Client: My target is a DUF1330 domain-containing protein from Gordonia sp., possibly just one domain of it: MELCCLIWATQGNAEGATEYEDEVLALLPDYGGEVVARAIGPGLDDMPHETQFLRLPDQQSLDAYLGDPRRLELNDQREELIERTIVYPVRVTGHR

My starting binder is an antibody Fv: VH: EVQLVESGGGLVQPGGSLRLSCAASGFIFDDSAAHWVRQAPGKGLEWVAATSLEDGSTTYADSVKGRFTISADTSKNTAYLQMNSLRAEDTAVYYCARTWLASLPYLPYWGQGTLVTVSS VL: DIQMTQSPSSLSASVGDRVTITCRASQSISFRLAWYQQKPGKAPKLLIYSATLENSGVPSRFSGSRSGTDFTLTISSLQPEDFATYYCQQSYSPITFGQGTKVEIK

Co-folded model of the target and the binder:
Amino acid sequence: MELCCLIWATQGNAEGATEYEDEVLALLPDYGGEVVARAIGPGLDDMPHETQFLRLPDQQSLDAYLGDPRRLELNDQREELIERTIVYPVRVTGHR
Amino acid sequence: EVQLVESGGGLVQPGGSLRLSCAASGFIFDDSAAHWVRQAPGKGLEWVAATSLEDGSTTYADSVKGRFTISADTSKNTAYLQMNSLRAEDTAVYYCARTWLASLPYLPYWGQGTLVTVSS
Amino acid sequence: DIQMTQSPSSLSASVGDRVTITCRASQSISFRLAWYQQKPGKAPKLLIYSATLENSGVPSRFSGSRSGTDFTLTISSLQPEDFATYYCQQSYSPITFGQGTKVEIK
């Protein structure tokens, strides 16, 4: 399955939010997942700081990723650094 | 945008039959699932049935097994609920809903609902 | 079937309040839970899926969390448009909904 993730950092925390995302995205390979593409931008107006396209094998892999203790240990940092996350299924095509 | 439009509701006597339709428009994955969810007046949501457009499998709530049949016509982008041997307790607003993927049975898309009244 | 016990059945709160609604599953369902908002005469709207993942178009004041078989929907600062009935839904086996929580503005 392929997911689009849109991420807004809290005010003044764009770098911290990117570092948090670095850590949690690095866990994906343990569940057969990958980052298909990751766009990091200035987060102007209502636009997200990050747009990510992720791939995981199935819902069991997604459940396991969400429940990883290393993600759960970072919940306090996430609450401080991440204003908003939106996730929805997509189909990634052969774009460059 | 995705739109779901139900039709076929109405007044019917106990023991009667109705066929509900749900026409879909907009982008929906071809491996999604169609669902029917009902809500009796003043009550909560009750799941009724689902069909996967991926493999054609069907599932039903115990309260409707043997009486209701869910189906889909992918060429018309339409799902159906055939309701037979209707009872007073089947009186509800019937919503159709669609998943993003059949493998993620969450309901991001809903129709406006159609009222079915089963009364003498 | 998996039963979802939702609490409270209703609550009254003021604009700006933090509101918490819980669902308990009768057995382990992993992260397979959704939250819906329904206003009178309207279809339900998906807010949260996979216990914690926010759907598109949902205000950031809504969040979901999981602790074992206990699931929580939190509204961090209640707005006038948030008064509605909220339902949880498990997706681990045949879909079942909680009984609903009516949120009224005081």

Where is the site?

Consultant: It spans the target's helical stretch from Gln59 to Gly67, its N-terminal strand, and the strand from Arg84 to Pro89 leading into loop residues Val90 and Arg91. Numbering is sequential along each chain; residues marked heavy or light are the antibody's, the rest the target's. Every structure and binding effect here, however plausible, is computed rather than measured. Each design is built on and compared with the incumbent, the best so far.

Client: Heavy Ser103 and Pro105, in CDR-H3, only graze Gln59. How does heavy S103N/P105V affect the thermodynamic favourability of binding?

Consultant: Predicted favourability falls sharply, and no reliable pose emerges. Proline may hold the loop's shape, but neither mutation is isolated.

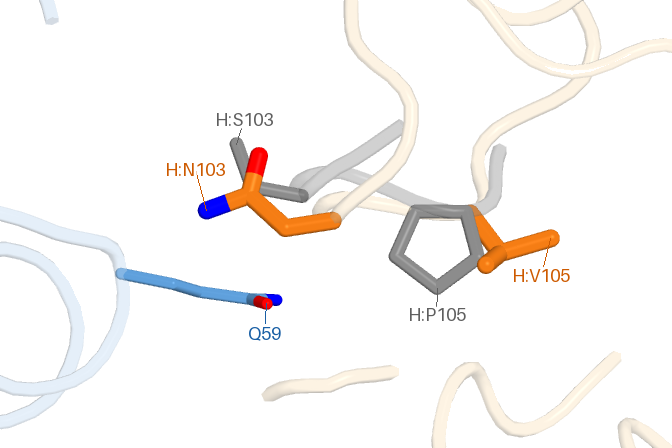
Heavy S103N/P105V overlaid on the earlier pose near Gln59, with old side chains gray, new ones orange and target residues blue. Throughout, dashed lines are the polar contacts of just the one model drawn; the text counts only contacts that most of the models share.

Client: Heavy Leu101 rests on Pro89. Does heavy L101F weaken or strengthen the association?

Consultant: It weakens it greatly in the prediction, leaving the pose uncertain. Perhaps the larger ring fits poorly among these particular neighbours.

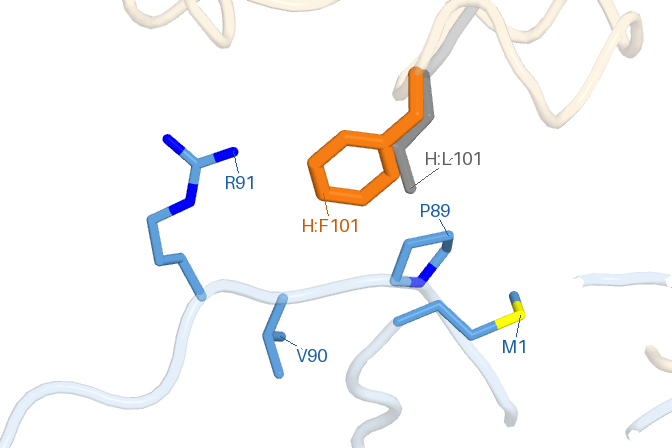
Heavy L101F with Met1, Pro89, Val90 and Arg91.

Client: Light Asn55, in CDR-L2, brushes Ile86. Does light N55L sacrifice binding strength?

Consultant: No, predicted strength improves, making this the incumbent. Light Leu55 gains a backbone hydrogen bond to Arg84 and light Ser56 meets Ile86, though light Leu53 leaves Leu66. Leucine may help by seating the loop against the strand.

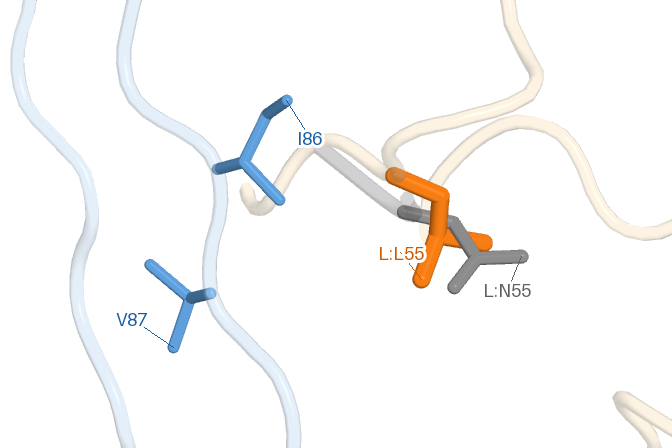
Light N55L with Ile86 and Val87.

Client: Light Phe31 lies against Asp63, Leu66 and Gly67. What does light F31N do to favourability?

Consultant: Computed favourability plunges, with no dependable pose. Glycine leaves room for a ring to lie against the helix, and small, polar asparagine probably cannot cover that patch.

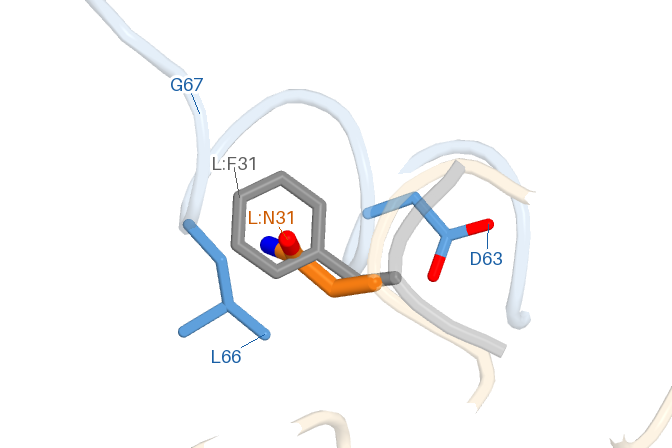
Light F31N overlaid on the earlier pose, with Asp63, Leu66 and Gly67.

Client: Heavy Phe29 covers Pro89, Val90 and Arg91; light Thr52 has no stable contact. Does heavy F29Y/light T52F weaken or strengthen the association?

Consultant: The modelled association is much weaker. Light Phe52 reaches Leu66, but heavy Tyr29 disengages, and light Leu55 and Ser56 lose their new contacts. Either mutation could be responsible.

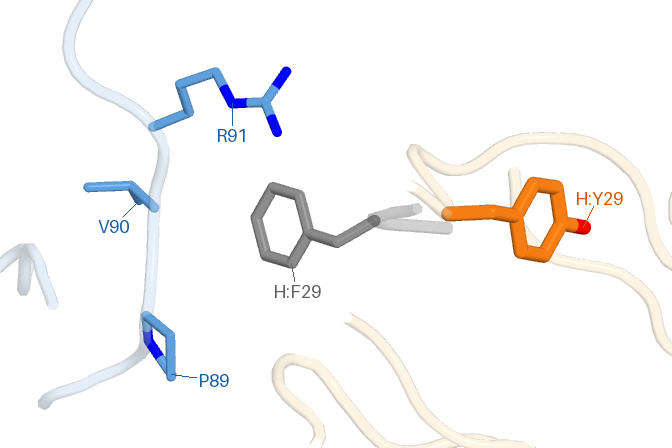
Heavy F29Y with Pro89, Val90 and Arg91.

Client: Heavy Pro105 skims Gln59, light Arg32 touches Gln59 and salt-bridges Asp63, and light Tyr49 contacts Val87, hydrogen-bonding to its backbone. Does heavy P105Q/light R32L/Y49H sacrifice strength?

Consultant: Yes, predicted strength drops steeply, and the pose is unresolved. Leucine cannot pair with Asp63, a plausible cause, though the other mutations may contribute.

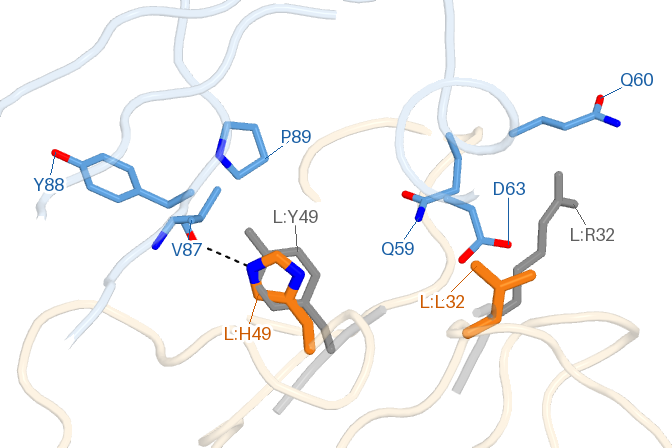
Light R32L/Y49H with Gln59, Gln60, Asp63, Val87, Tyr88 and Pro89.

Client: With heavy Leu101 on Pro89 and light Tyr49 on Val87, how does heavy L101F/light Y49W affect favourability?

Consultant: It goes up in the prediction, and both mutations enter the incumbent. Light Trp49 keeps the Val87 hydrogen bond and spreads over Leu3, Leu62, Val87, Tyr88 and Pro89. Heavy Phe101 adds Val90, and heavy Leu104 reaches Pro89 as heavy Phe29 leaves it. The broad indole probably suits this hydrophobic surface. Since heavy L101F alone fared badly earlier, its effect seems to depend on context.

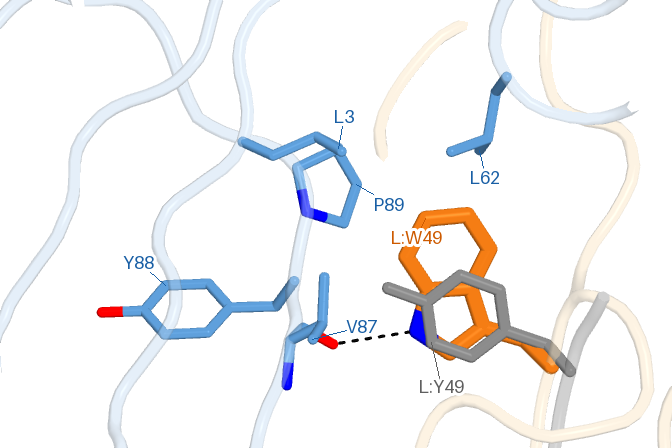
Light Y49W with Leu3, Leu62, Val87, Tyr88 and Pro89.

Client: Heavy Asp31 salt-bridges Arg91. Light Glu54 salt-bridges Arg84 and shares a backbone hydrogen bond with Val87. Does heavy D31W/light E54I weaken or strengthen the association?

Consultant: It is expected to weaken it severely. Heavy Trp31 merely leans on Arg91, light Ile54 hardly meets the strand, and light Val58 and Ser60 release Arg84. Hydrophobic bulk apparently cannot replace both charge pairs.

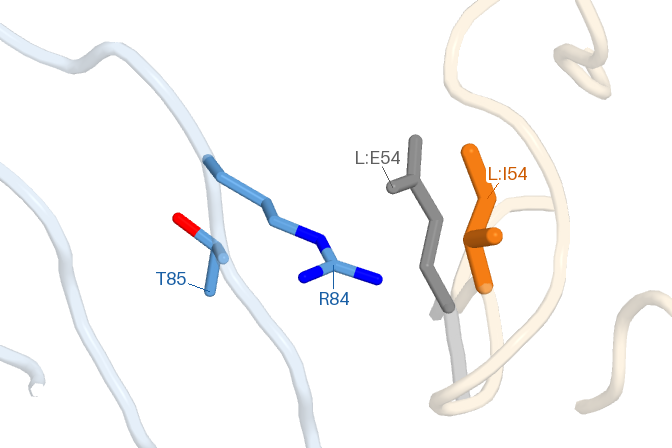
Light E54I with Arg84 and Thr85.

Client: Light Phe31 covers the helix, and light Trp49 the patch around Val87. Does light F31N/W49Y sacrifice strength?

Consultant: Yes, the predicted loss is large, with no trustworthy pose. Both side chains shrink, and the result echoes light F31N alone.

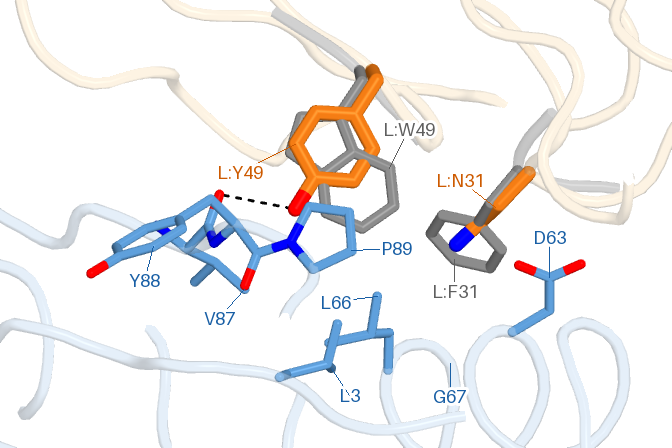
Light F31N/W49Y with Asp63, Leu66, Gly67, Val87, Tyr88 and Pro89.

Client: Heavy Leu104 touches Met1, Gln59 and Pro89, while light Phe31 touches Asp63, Leu66 and Gly67. How does favourability respond to heavy L104F/light F31L?

Consultant: It falls a long way in the prediction. Heavy Phe104 keeps the same partners, but light Leu31 misses Gly67, and light Ser30 and Ser60 lose packing, though light Leu53 regains Leu66. The helix may need a flat ring, but the mutations' effects are entangled.

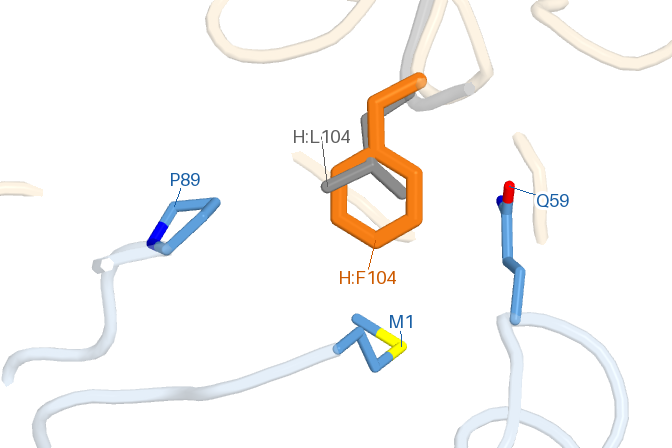
Heavy L104F with Met1, Gln59 and Pro89.

Client: Heavy Ser103 now makes a backbone hydrogen bond to Gln59. Does heavy S103H weaken or strengthen the association?

Consultant: Neither, by prediction, so the incumbent stays. Histidine only grazes Gln59, heavy Tyr106 loses its hydrogen bond there, and light Trp49 leaves Leu62. Those contacts seem dispensable.

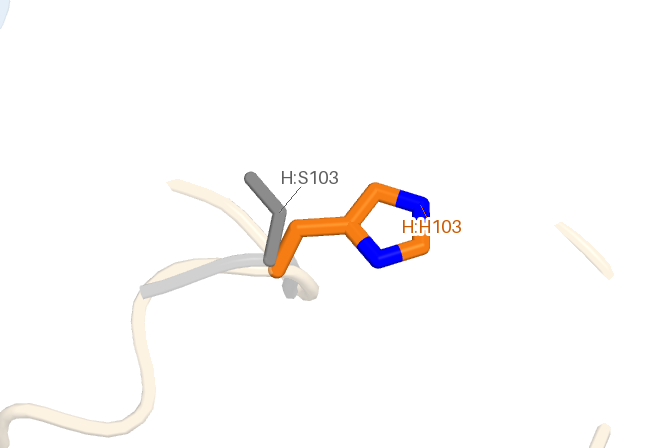
Heavy S103H, with no target residue close enough to draw.

Client: Heavy Tyr106 hydrogen-bonds to Gln59; heavy Ser52 and light Thr52 make no lasting contact. Does heavy S52D/Y106F/light T52I sacrifice strength?

Consultant: No, computed strength improves, and all three join the incumbent. Heavy Asp52 stays clear of the target, heavy Phe106 skims Gln59 and light Ile52 skims Leu66. Light Leu53 regains Leu66, while light Trp49 loses Leu3 and Leu62. These contacts don't clearly explain the gain.

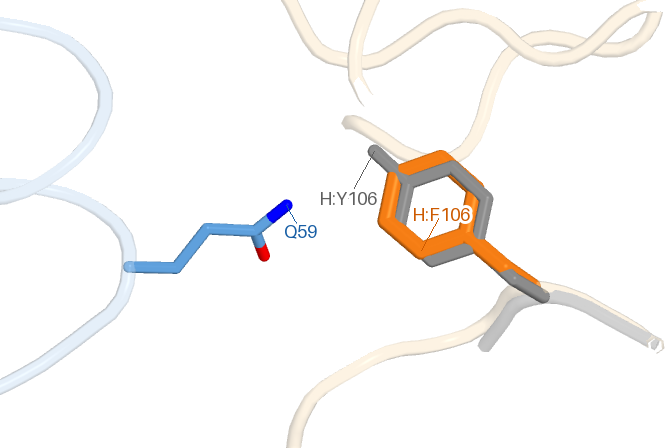
Heavy Y106F with Gln59.

Client: Heavy Leu104 touches Met1, Gln59 and Pro89, light Trp49 covers Val87 to Pro89, and light Leu55 bonds to Arg84. How does heavy L104F/light W49Y/L55N affect favourability?

Consultant: Modelled favourability drops heavily. Heavy Phe104 adds Leu62, but light Tyr49 keeps only its hydrogen bond, light Asn55 disengages, and light Glu54 loses its salt bridge. A looser hold on the strand is the likely cause.

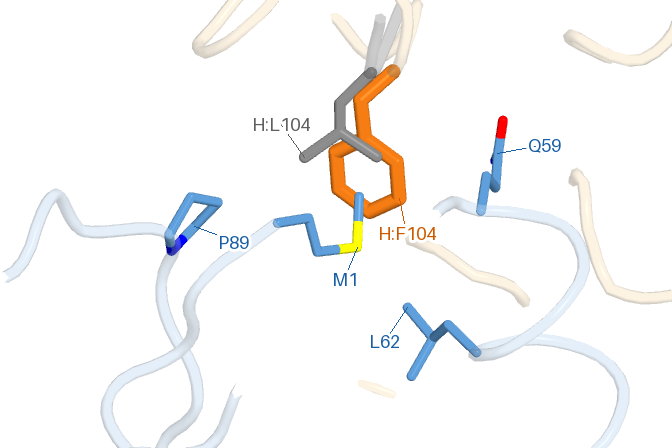
Heavy L104F with Met1, Gln59, Leu62 and Pro89.

Client: Light Leu53 spans Leu66 and Val87. Does light L53V weaken or strengthen the association?

Consultant: The prediction is a far weaker association. Valine reaches only Val87, and light Glu54 and Leu55 lose their bonds to Arg84, despite added packing by light Trp49 and Ile52. Leucine's length probably bridges helix and strand, steadying the loop.

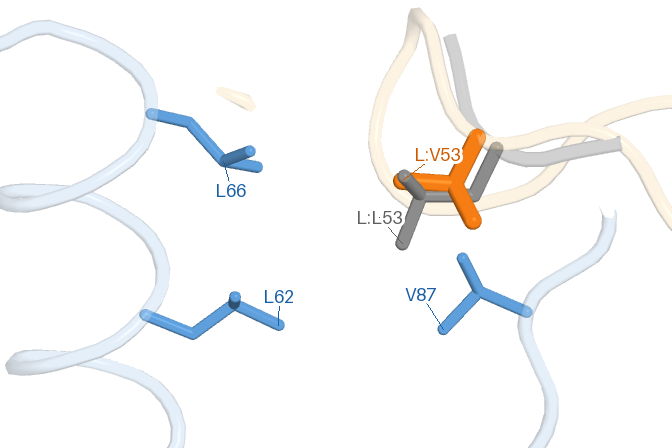
Light L53V with Leu62, Leu66 and Val87.

Client: Light Trp49 lies over Val87, Tyr88 and Pro89. Does light W49Y alone sacrifice strength?

Consultant: Yes, predicted strength declines. Tyrosine keeps the hydrogen bond and packing at Val87 but loses Tyr88 and Pro89. Heavy Phe101 leaves Val90, and heavy Leu104 leaves Met1 and Pro89. This isolates tryptophan's contribution, which seems to include supporting CDR-H3.

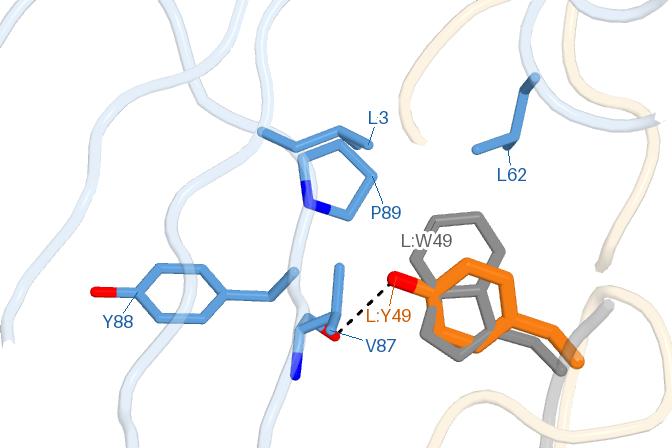
Light W49Y with Leu3, Leu62, Val87, Tyr88 and Pro89.

Client: Heavy Phe29 touches Val90 and Arg91, light Phe31 the helix, and light Glu54 Arg84 and Val87. What happens to favourability with heavy F29Y/light F31M/E54D?

Consultant: It goes down in the prediction. Heavy Tyr29 hydrogen-bonds to Arg91's backbone but loses Val90, and light Met31 misses Gly67. Light Asp54 keeps the Val87 backbone bond without the salt bridge, probably being too short. Any of these could matter.

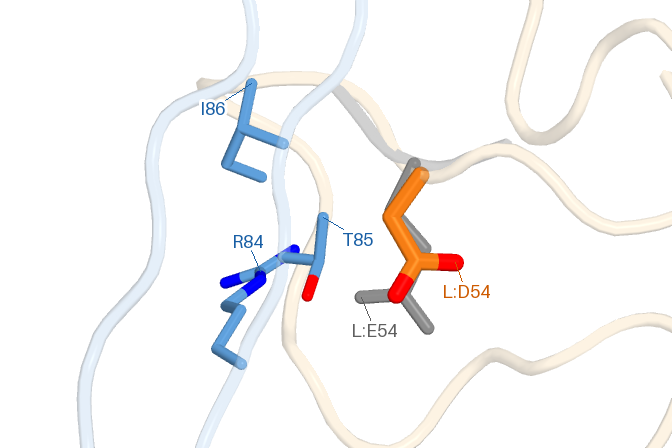
Light E54D with Arg84, Thr85 and Ile86.

Client: Heavy Asp30 brushes Arg91, light Ser30 hydrogen-bonds to Asp63, and light Glu54 holds Arg84 and Val87. Does heavy D30N/light S30R/E54L weaken or strengthen the association?

Consultant: It is predicted to weaken it drastically, with no convincing pose. Removing two acids and adding an arginine may suit the target's arginines poorly, though no single cause is separable.

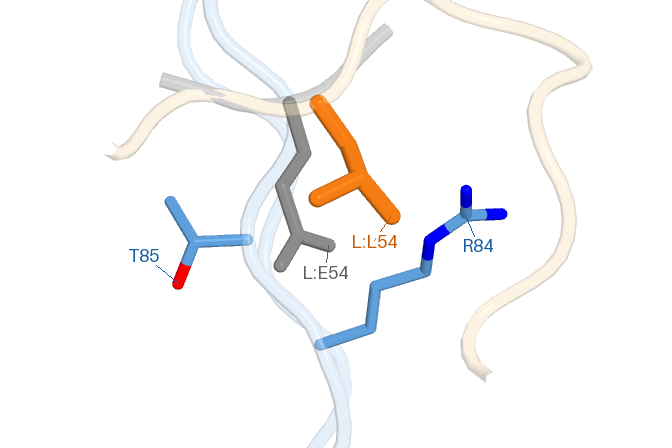
Light E54L overlaid on the earlier pose, with Arg84 and Thr85.

Client: Heavy Asp30 grazes Arg91, and light Arg32 touches Gln59 and pairs with Asp63. Does heavy D30Y/light R32P sacrifice strength?

Consultant: Yes, computed strength falls greatly. Heavy Tyr30 still only grazes Arg91. Light Pro32 keeps Gln59 but loses Asp63, as do light Ser30 and Phe31. Proline lacks the charge and may distort CDR-L1, making it the likelier cause.

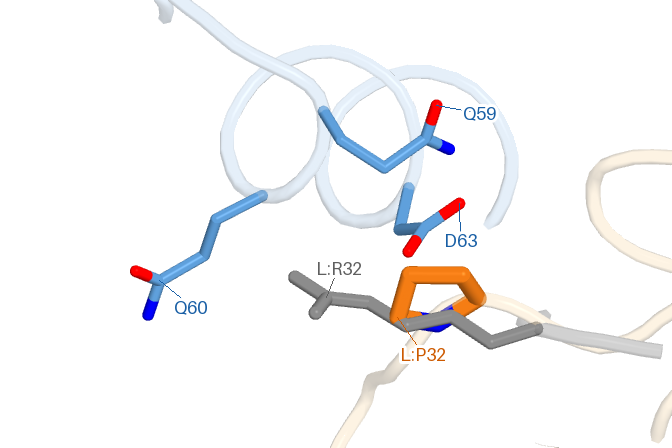
Light R32P with Gln59, Gln60 and Asp63.

Client: Which design comes out best overall?

Consultant: The incumbent carrying heavy S52D/L101F/Y106F and light Y49W/T52I/N55L. Its modelled interface is confident, and it is predicted to bind far better than the start: VH: EVQLVESGGGLVQPGGSLRLSCAASGFIFDDSAAHWVRQAPGKGLEWVAATDLEDGSTTYADSVKGRFTISADTSKNTAYLQMNSLRAEDTAVYYCARTWFASLPFLPYWGQGTLVTVSS VL: DIQMTQSPSSLSASVGDRVTITCRASQSISFRLAWYQQKPGKAPKLLIWSAILELSGVPSRFSGSRSGTDFTLTISSLQPEDFATYYCQQSYSPITFGQGTKVEIK

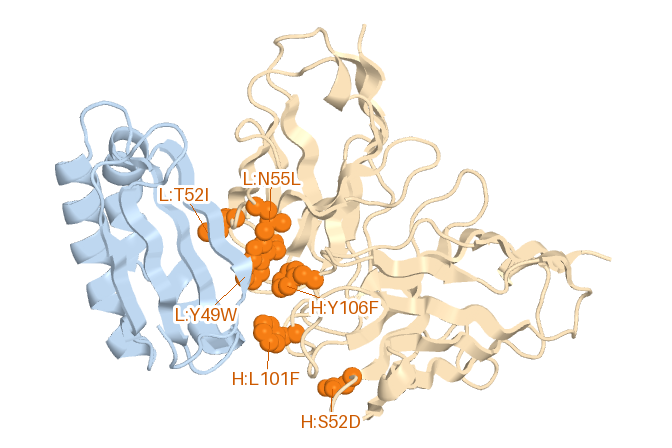
The final complex, target pale blue and binder pale orange, with side chains that differ from the start as orange spheres.

Client: So what does this target want from a binder?

Consultant: The predictions favour a hydrophobic centre flanked by charge pairs. Light Trp49 supplies a broad ring over Val87 to Pro89, plus a hydrogen bond. Heavy Trp100, Phe101 and Leu104 surround Pro89, and heavy Phe29 covers Val90 and Arg91. Light Phe31 offers the helix a flat ring, light Leu53 reaches both Leu66 and Val87, and leucine at light 55 appears to seat its loop near Arg84.

Around these, they favour light Arg32 and Ser30 against Asp63, the long acid light Glu54 against Arg84, and heavy Asp31 against Arg91, although those positions were changed only in combinations. Hydrogen bonds to Gln59 look optional. They argue against shrinking light 31, 49 or 53, trading salt bridges for hydrophobic side chains and, less certainly, replacing heavy Pro105.